Student: The target is a cellulose binding domain-containing protein from Streptomyces: MFGCSVSYRVTYRWNGGFNADVTITNTGNVPISGWTLRWSLIRGQMVTNMWNATSRQSGAEVSATDVPKSATIPAGGTQVVGFTGNNRFDNPDPTVFSLNDHSCPVRR
The starting minibinder is: QFSPKSDKEIGALHWLFRKALHQGGAKSREARRLARRLYAMAKAFLEENRDDDDDDIRSMRRFERRLKEYLDQ

Predicted starting complex, target first:
Amino acid sequence: MFGCSVSYRVTYRWNGGFNADVTITNTGNVPISGWTLRWSLIRGQMVTNMWNATSRQSGAEVSATDVPKSATIPAGGTQVVGFTGNNRFDNPDPTVFSLNDHSCPVRR
Amino acid sequence: QFSPKSDKEIGALHWLFRKALHQGGAKSREARRLARRLYAMAKAFLEENRDDDDDDIRSMRRFERRLKEYLDQ
């Protein structure tokens, strides 16, 4: 059974930029091996760097693809992706995330 | 006065700190080294602005407190 949830936290911010941690929880009962996490940054934010995943961005659409050290998320386990970004306007939290094309509810 | 360049520099070091912490764990030498640098920068900012009480000062106090708590464990 596949299941996921996501916690999104801006961990530091300054004028024009921010750092965020995205925590993926495997809420299913089998390990996740290889993953792509996707979300939208709807206010023109740009991802400038990322750890624990390789980023790709097309307009508002951001994807984070696993790297060898982050590729397996044990059942009940977590994986954290951290990124830095630029923002010209406000920086609202993303509201929709998907992992391997499965919707992940957002947790606080 | 806190400058935009200094705040951006804190942001960059903080991102590296988060990376080191999550990749190496709480006892990571790199994470603790970065936390000490960030703590010193936060303290310097707060001392320079100790008579101020705005959102940026409050945020920096919380930031400094979290770094201190981490370093003390």

Tutor: All structures and binding changes here come from computer predictions, not lab measurements.

Student: Would the G11V, Q23A variant bind better or worse than the starting design?

Tutor: Far worse, by prediction. Both sit in the binder's first helix, where G11's backbone hydrogen-bonds to target N19 and Q23 to target N52. Valine may crowd a close approach, and alanine lacks glutamine's amide, but the variant has no reliable pose to check. The start remains the working design.

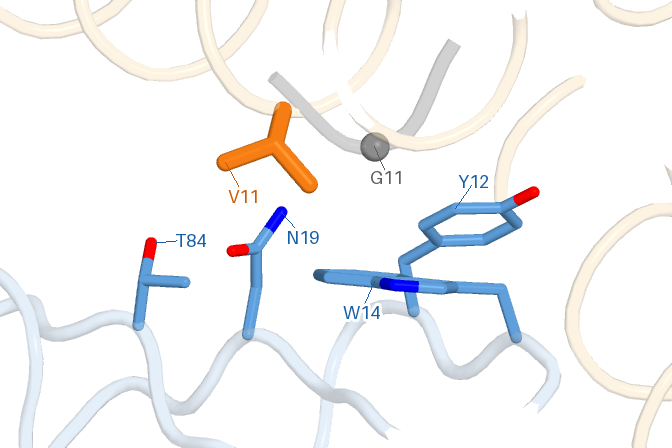
G11V near target Y12, W14, N19 and T84, with old side chains gray, new ones orange and target residues blue. The close-ups each come from a single predicted structure, whose polar contacts are dashed; the description keeps to bonds found in a majority of the models.

Student: Were the binder to carry K19R and Q23K, how would it fare?

Tutor: Likely far worse. Arginine rests on target W51 as lysine did, but K23 finds no lasting partner, so the bond to target N52 goes. Binder K8 also leaves target W14. Keeping the positive charge at 19 is apparently not enough to rescue the pair.

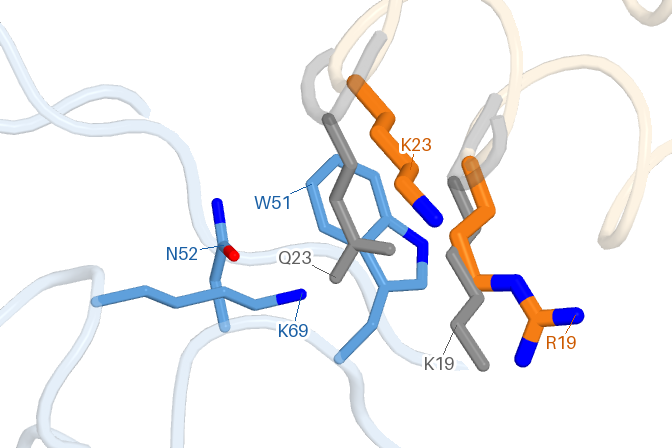
K19R and Q23K with target W51, N52 and K69.

Student: Is binding impaired by H22I with Q23W?

Tutor: Yes, it is predicted to weaken. W23 still bonds to target N52 and adds contact with target K69. I22 keeps histidine's packing against target W51 and V80 but cannot hydrogen-bond to target D21, which may be the cost.

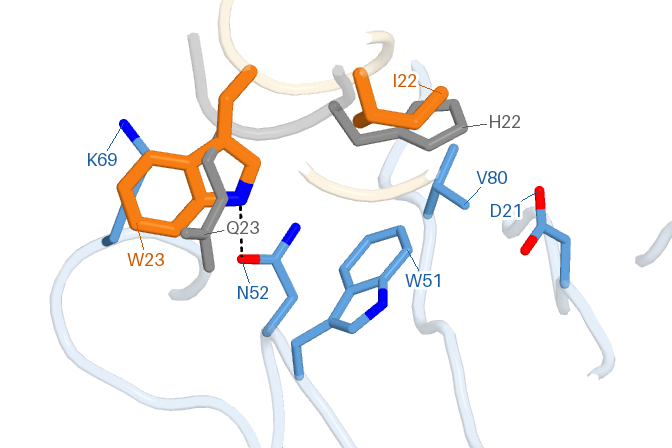
H22I and Q23W with target D21, W51, N52, K69 and V80.

Student: Would I10E and G11A leave the binder binding any differently?

Tutor: Yes, much more weakly in the prediction, with no dependable pose. Binder I10 lies against target Y12, a ring that probably suits a hydrocarbon better than a carboxylate. Alanine also adds bulk where glycine approaches target N19. Either could be responsible.

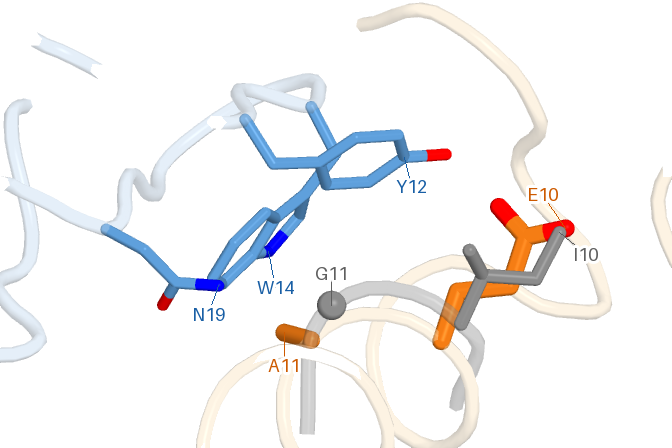
I10E and G11A overlaid on the earlier pose, with target Y12, W14 and N19.

Student: How does binding shift, if at all, with K8M and R18Y?

Tutor: Predicted binding drops sharply, and the placement becomes uncertain. In the first helix, K8 touches target W14, while R18 lies on target W51 and forms a salt bridge with target D21. Tyrosine cannot supply that charge, a plausible cause, though K8M is not tested alone.

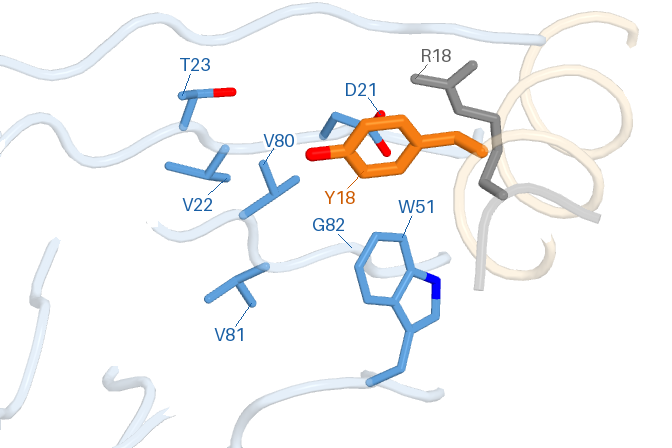
R18Y overlaid on the earlier pose, near target D21, W51 and V80.

Student: Would A12Q with F63L bind better or worse?

Tutor: Far better, by prediction, and this becomes the working design. Binder position 12 makes no stable target contact either way. In the third helix, L63 packs against target Y12 as phenylalanine did. Binder D7 loses its hydrogen bond to that tyrosine, but three third-helix residues now engage target R13: D55 through a backbone hydrogen bond, D56 through a salt bridge, and S59 by bonding to its backbone. The smaller leucine may let this helix settle closer, though the credit belongs to the pair.

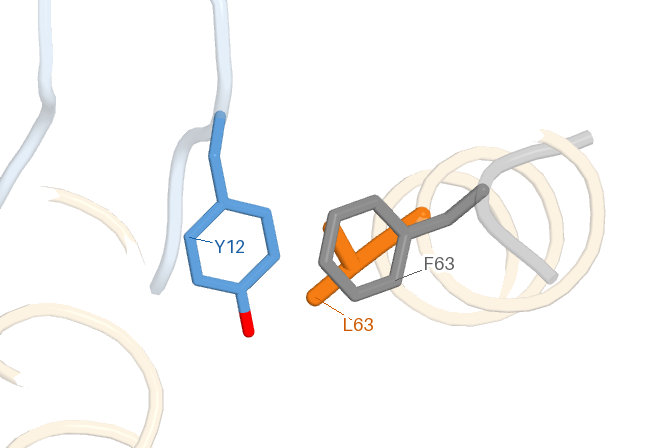
F63L beside target Y12.

Student: How would a binder carrying K19Q and D56R fare?

Tutor: Likely far worse, with no trustworthy pose. D56R turns the partner of target R13 into a like charge that could repel it. K19Q shortens and neutralizes a side chain lying on target W51.

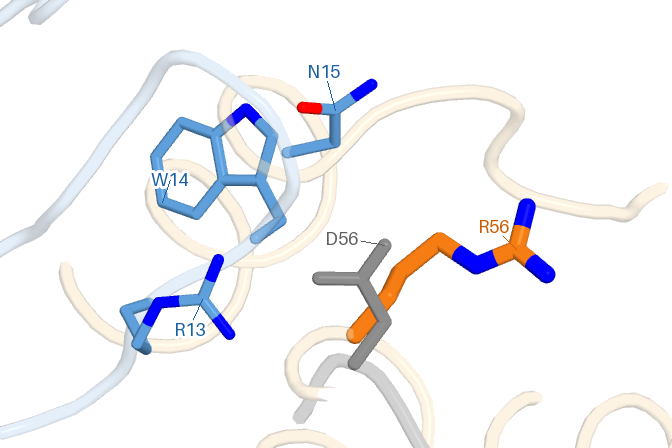
D56R overlaid on the earlier pose, with target R13, W14 and N15.

Student: Do G11S and L63I impair binding?

Tutor: Yes, severely, in the model. I63 still meets target Y12. S11 keeps the backbone bond to target N19 and now presses on target Y12 and W14, while binder W15 loses touch with target T84. Even a small side chain at 11 may nudge the helix out of place.

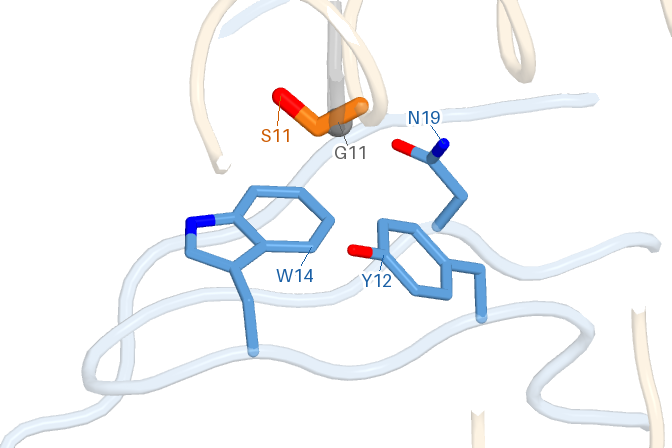
G11S among target Y12, W14 and N19.

Student: Would L63V and R66K make any difference?

Tutor: Essentially none is predicted, so the working design stays. Valine still covers target Y12. Binder R66, in the third helix, sits near the like charge of target R9, whereas lysine has no regular partner. Binder R18 slips off target W51, while D55 gains a salt bridge to target R13. Tolerance of valine at 63 suggests that G11S caused the previous round's loss.

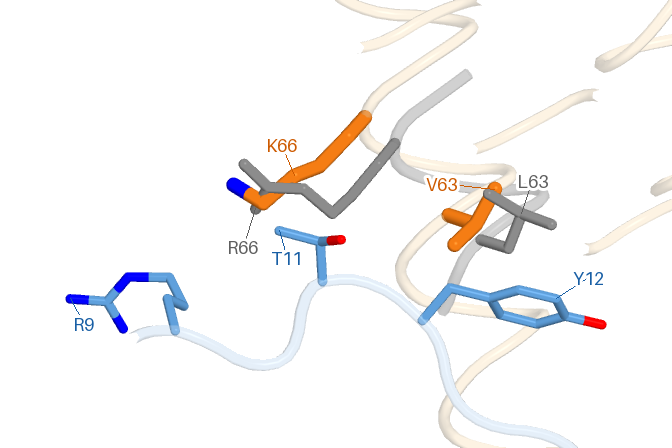
L63V and R66K with target R9, T11 and Y12.

Student: Which way, if any, does binding move with I10W and K19L?

Tutor: Far downward, by prediction, and no convincing pose emerges. The original side chains rest on target Y12 and W51. Tryptophan may be too large for the first site, and leucine lacks lysine's reach and charge at the second.

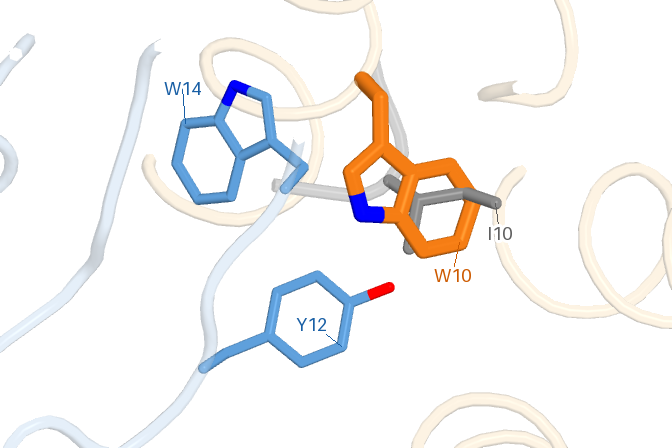
I10W near target Y12 and W14.

Student: Is R18K with D56E better or worse than the working design?

Tutor: Far worse in the prediction, although both charges are conserved. K18 keeps the salt bridge to target D21 but leaves target W51, perhaps for want of arginine's flat end. E56 touches target W14 instead of pairing with target R13, and binder D55 loses its backbone bond to that arginine. Shape seems to matter alongside charge.

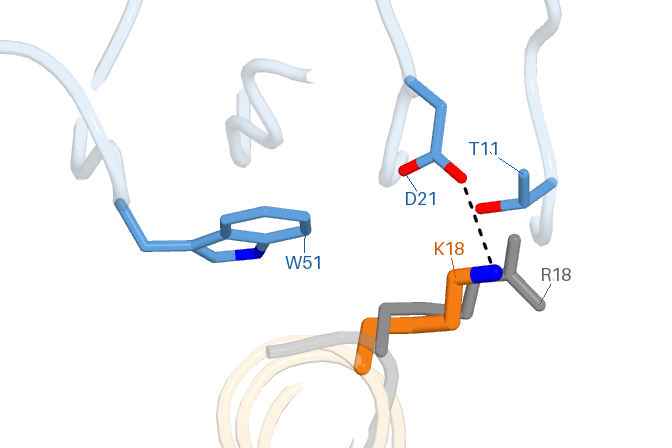
R18K with target T11, D21 and W51.

Student: And how would D55E with R66W fare?

Tutor: Likely worse. The longer E55 leans against target R13 without the earlier backbone hydrogen bond. W66 removes the like charge near target R9 but finds nothing to hold. The lost bond is a possible explanation.

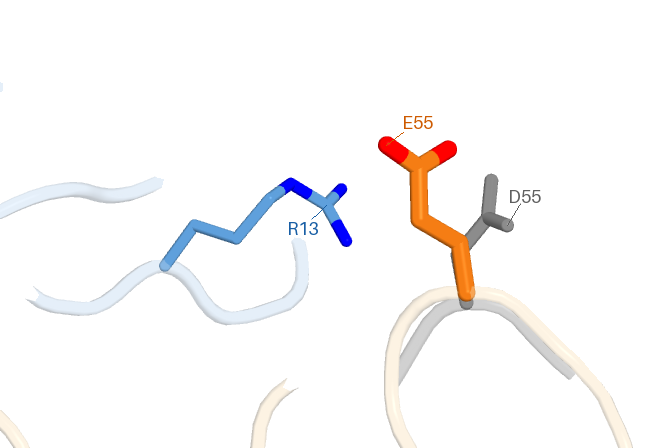
D55E beside target R13.

Student: Is binding impaired by K19A and M60E?

Tutor: Yes, heavily, as modelled. A19 still touches target W51. In the third helix, M60's packing on target Y12 gives way to a hydrogen bond from glutamate, and binder D55 and S59 lose their bonds to target R13. A charge beside that ring may unsettle the helix, though trimming the lysine could also hurt.

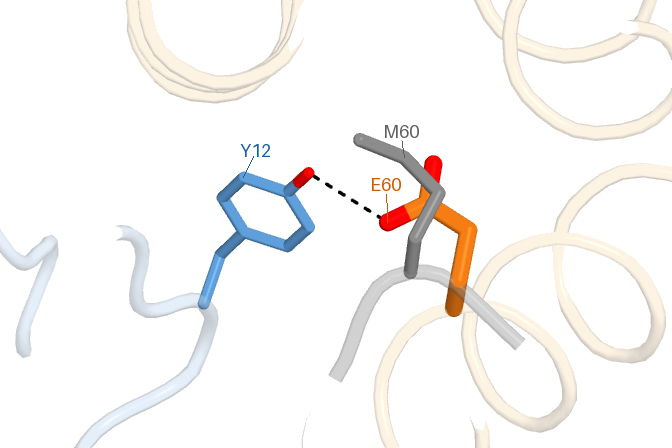
M60E beside target Y12.

Student: Would W15A and A40E change how the binder holds on?

Tutor: Yes, it is predicted to bind more strongly, and this becomes the working design. Binder W15 spreads over target N19, N49, M50, W51, F83 and T84, while alanine touches only W51. Position 40, in the second helix, has no persistent target contact before or after. Binder M60 leaves target Y12, but R18 gains packing on target T11, and H22 gains packing on target D21 and a hydrogen bond to W51. Removing bulk may seat the first helix better, although A40E could contribute.

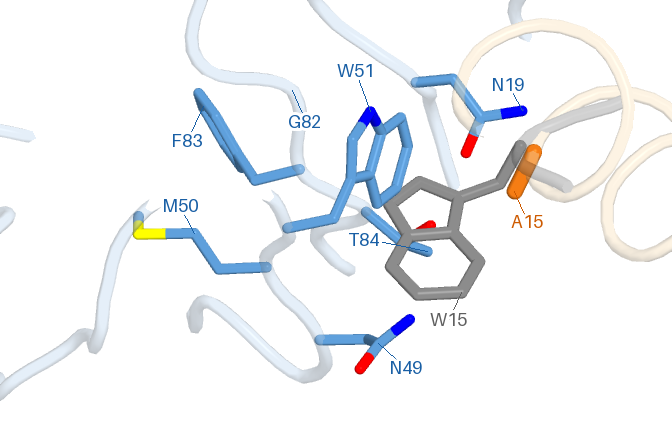
W15A with target N19, N49, M50, W51, F83 and T84.

Student: Does binding shift with D7E and D56A?

Tutor: It is expected to stay level, so neither is kept. In the first helix, E7 retains contact with target W14 and reaches the backbone of target N15 with a hydrogen bond. A56 gives up the salt bridge to target R13, and binder M60 returns to target Y12. That bridge is either dispensable or compensated here.

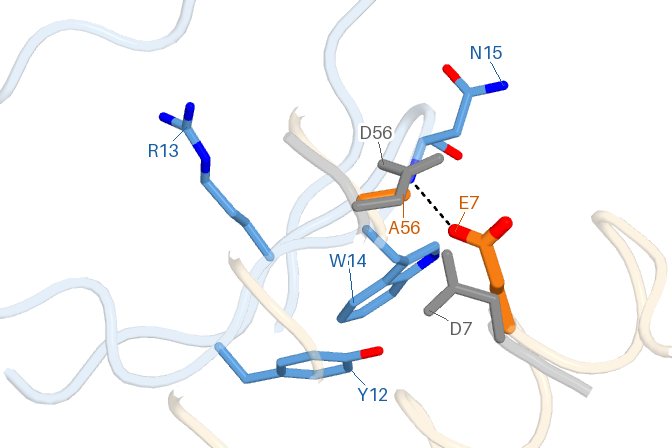
D7E and D56A with target Y12, R13, W14 and N15.

Student: Would F45W with R66D bind better or worse?

Tutor: Neither; the prediction is about the same, and the working design stands. Position 45, in the second helix, stays off the interface. Binder R66 now hydrogen-bonds to the backbone of target T11, and aspartate loses that link, while binder M60 again meets target Y12. Position 66 looks permissive.

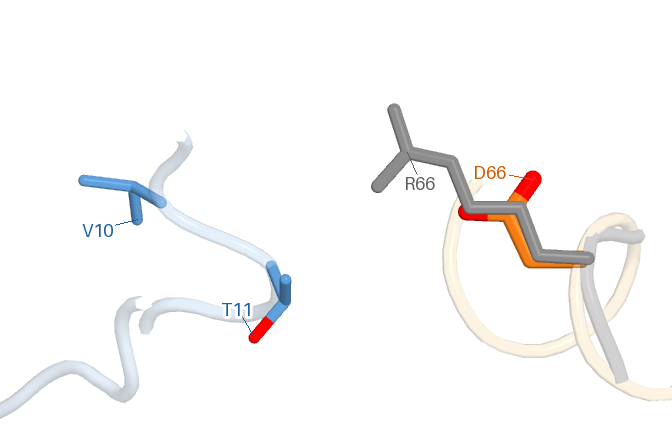
R66D near target V10 and T11.

Student: Were the binder to carry A15L and S59M, how would it do?

Tutor: Likely worse. L15 adds contact with target N19, N49 and F83, but binder R18 comes off target W51 and H22 loses its recent gains. M59 trades serine's bond to the backbone of target R13 for packing on R13 and Y12. Bulk at 15 may again be holding its neighbors away.

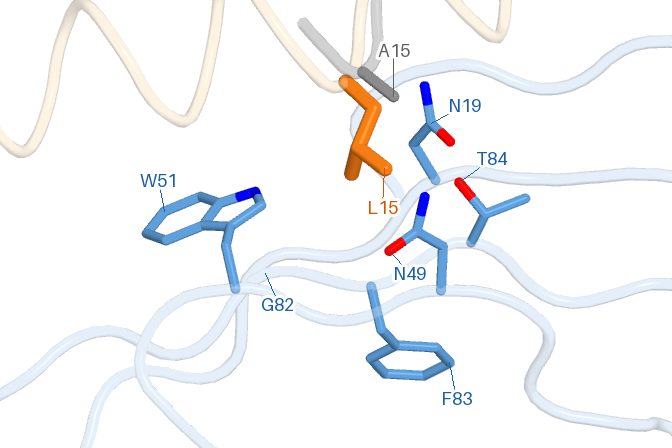
A15L with target N19, N49, W51, F83 and T84.

Student: Do H14W and A15G impair binding?

Tutor: Yes, greatly, by prediction. Binder W14 still packs on target T11 and Y12, but its hydrogen bond goes to T11, where histidine's went to target N19. G15 only grazes the target, and binder R18 and S59 each lose a contact. The larger ring may fit poorly, and glycine may loosen the helix.

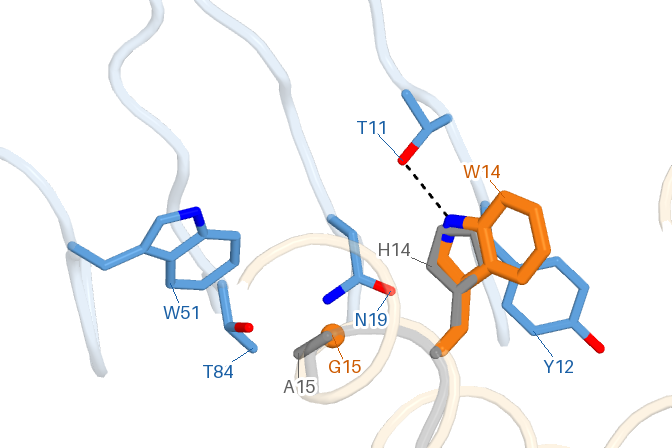
H14W and A15G with target T11, Y12, N19, W51 and T84.

Student: Which design comes out best overall?

Tutor: The one carrying A12Q, W15A, A40E and F63L, which has a confidently modelled interface and is predicted to bind far better than the start: QFSPKSDKEIGQLHALFRKALHQGGAKSREARRLARRLYEMAKAFLEENRDDDDDDIRSMRRLERRLKEYLDQ

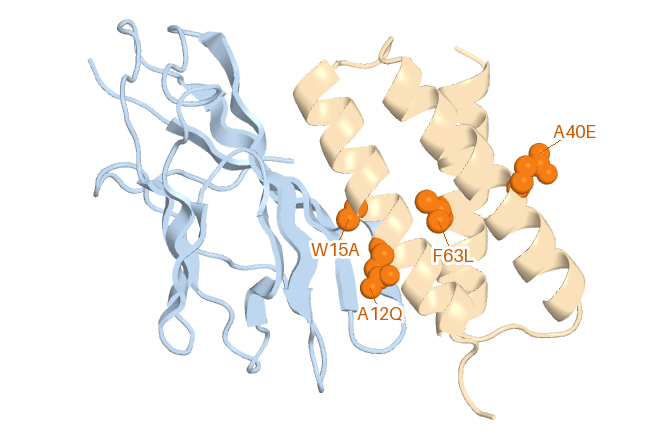
The final complex, with the target pale blue, the binder pale orange and the changed side chains as orange spheres.

Student: So what does this target want from a binder?

Tutor: The predictions favor a first helix lying close against the target's strands, with glycine at 11 and alanine at 15. Around them, binder I10 packs on target Y12, H14 bonds to target N19, R18 and H22 each engage target D21 and W51, K19 lies on W51, and Q23 bonds to target N52. From the third helix, they favor a modest aliphatic side chain at 63 against target Y12, and short polar D55 and S59 at target R13. Binder positions 7, 45 and 66 appear more forgiving.

Since mutations come in pairs, individual roles are inferred. Still, the predictions argue against any side chain at 11, bulk at 14 or 15, replacing R18 or K19, a positive charge facing target R13, and trading hydrogen bonds for extra packing.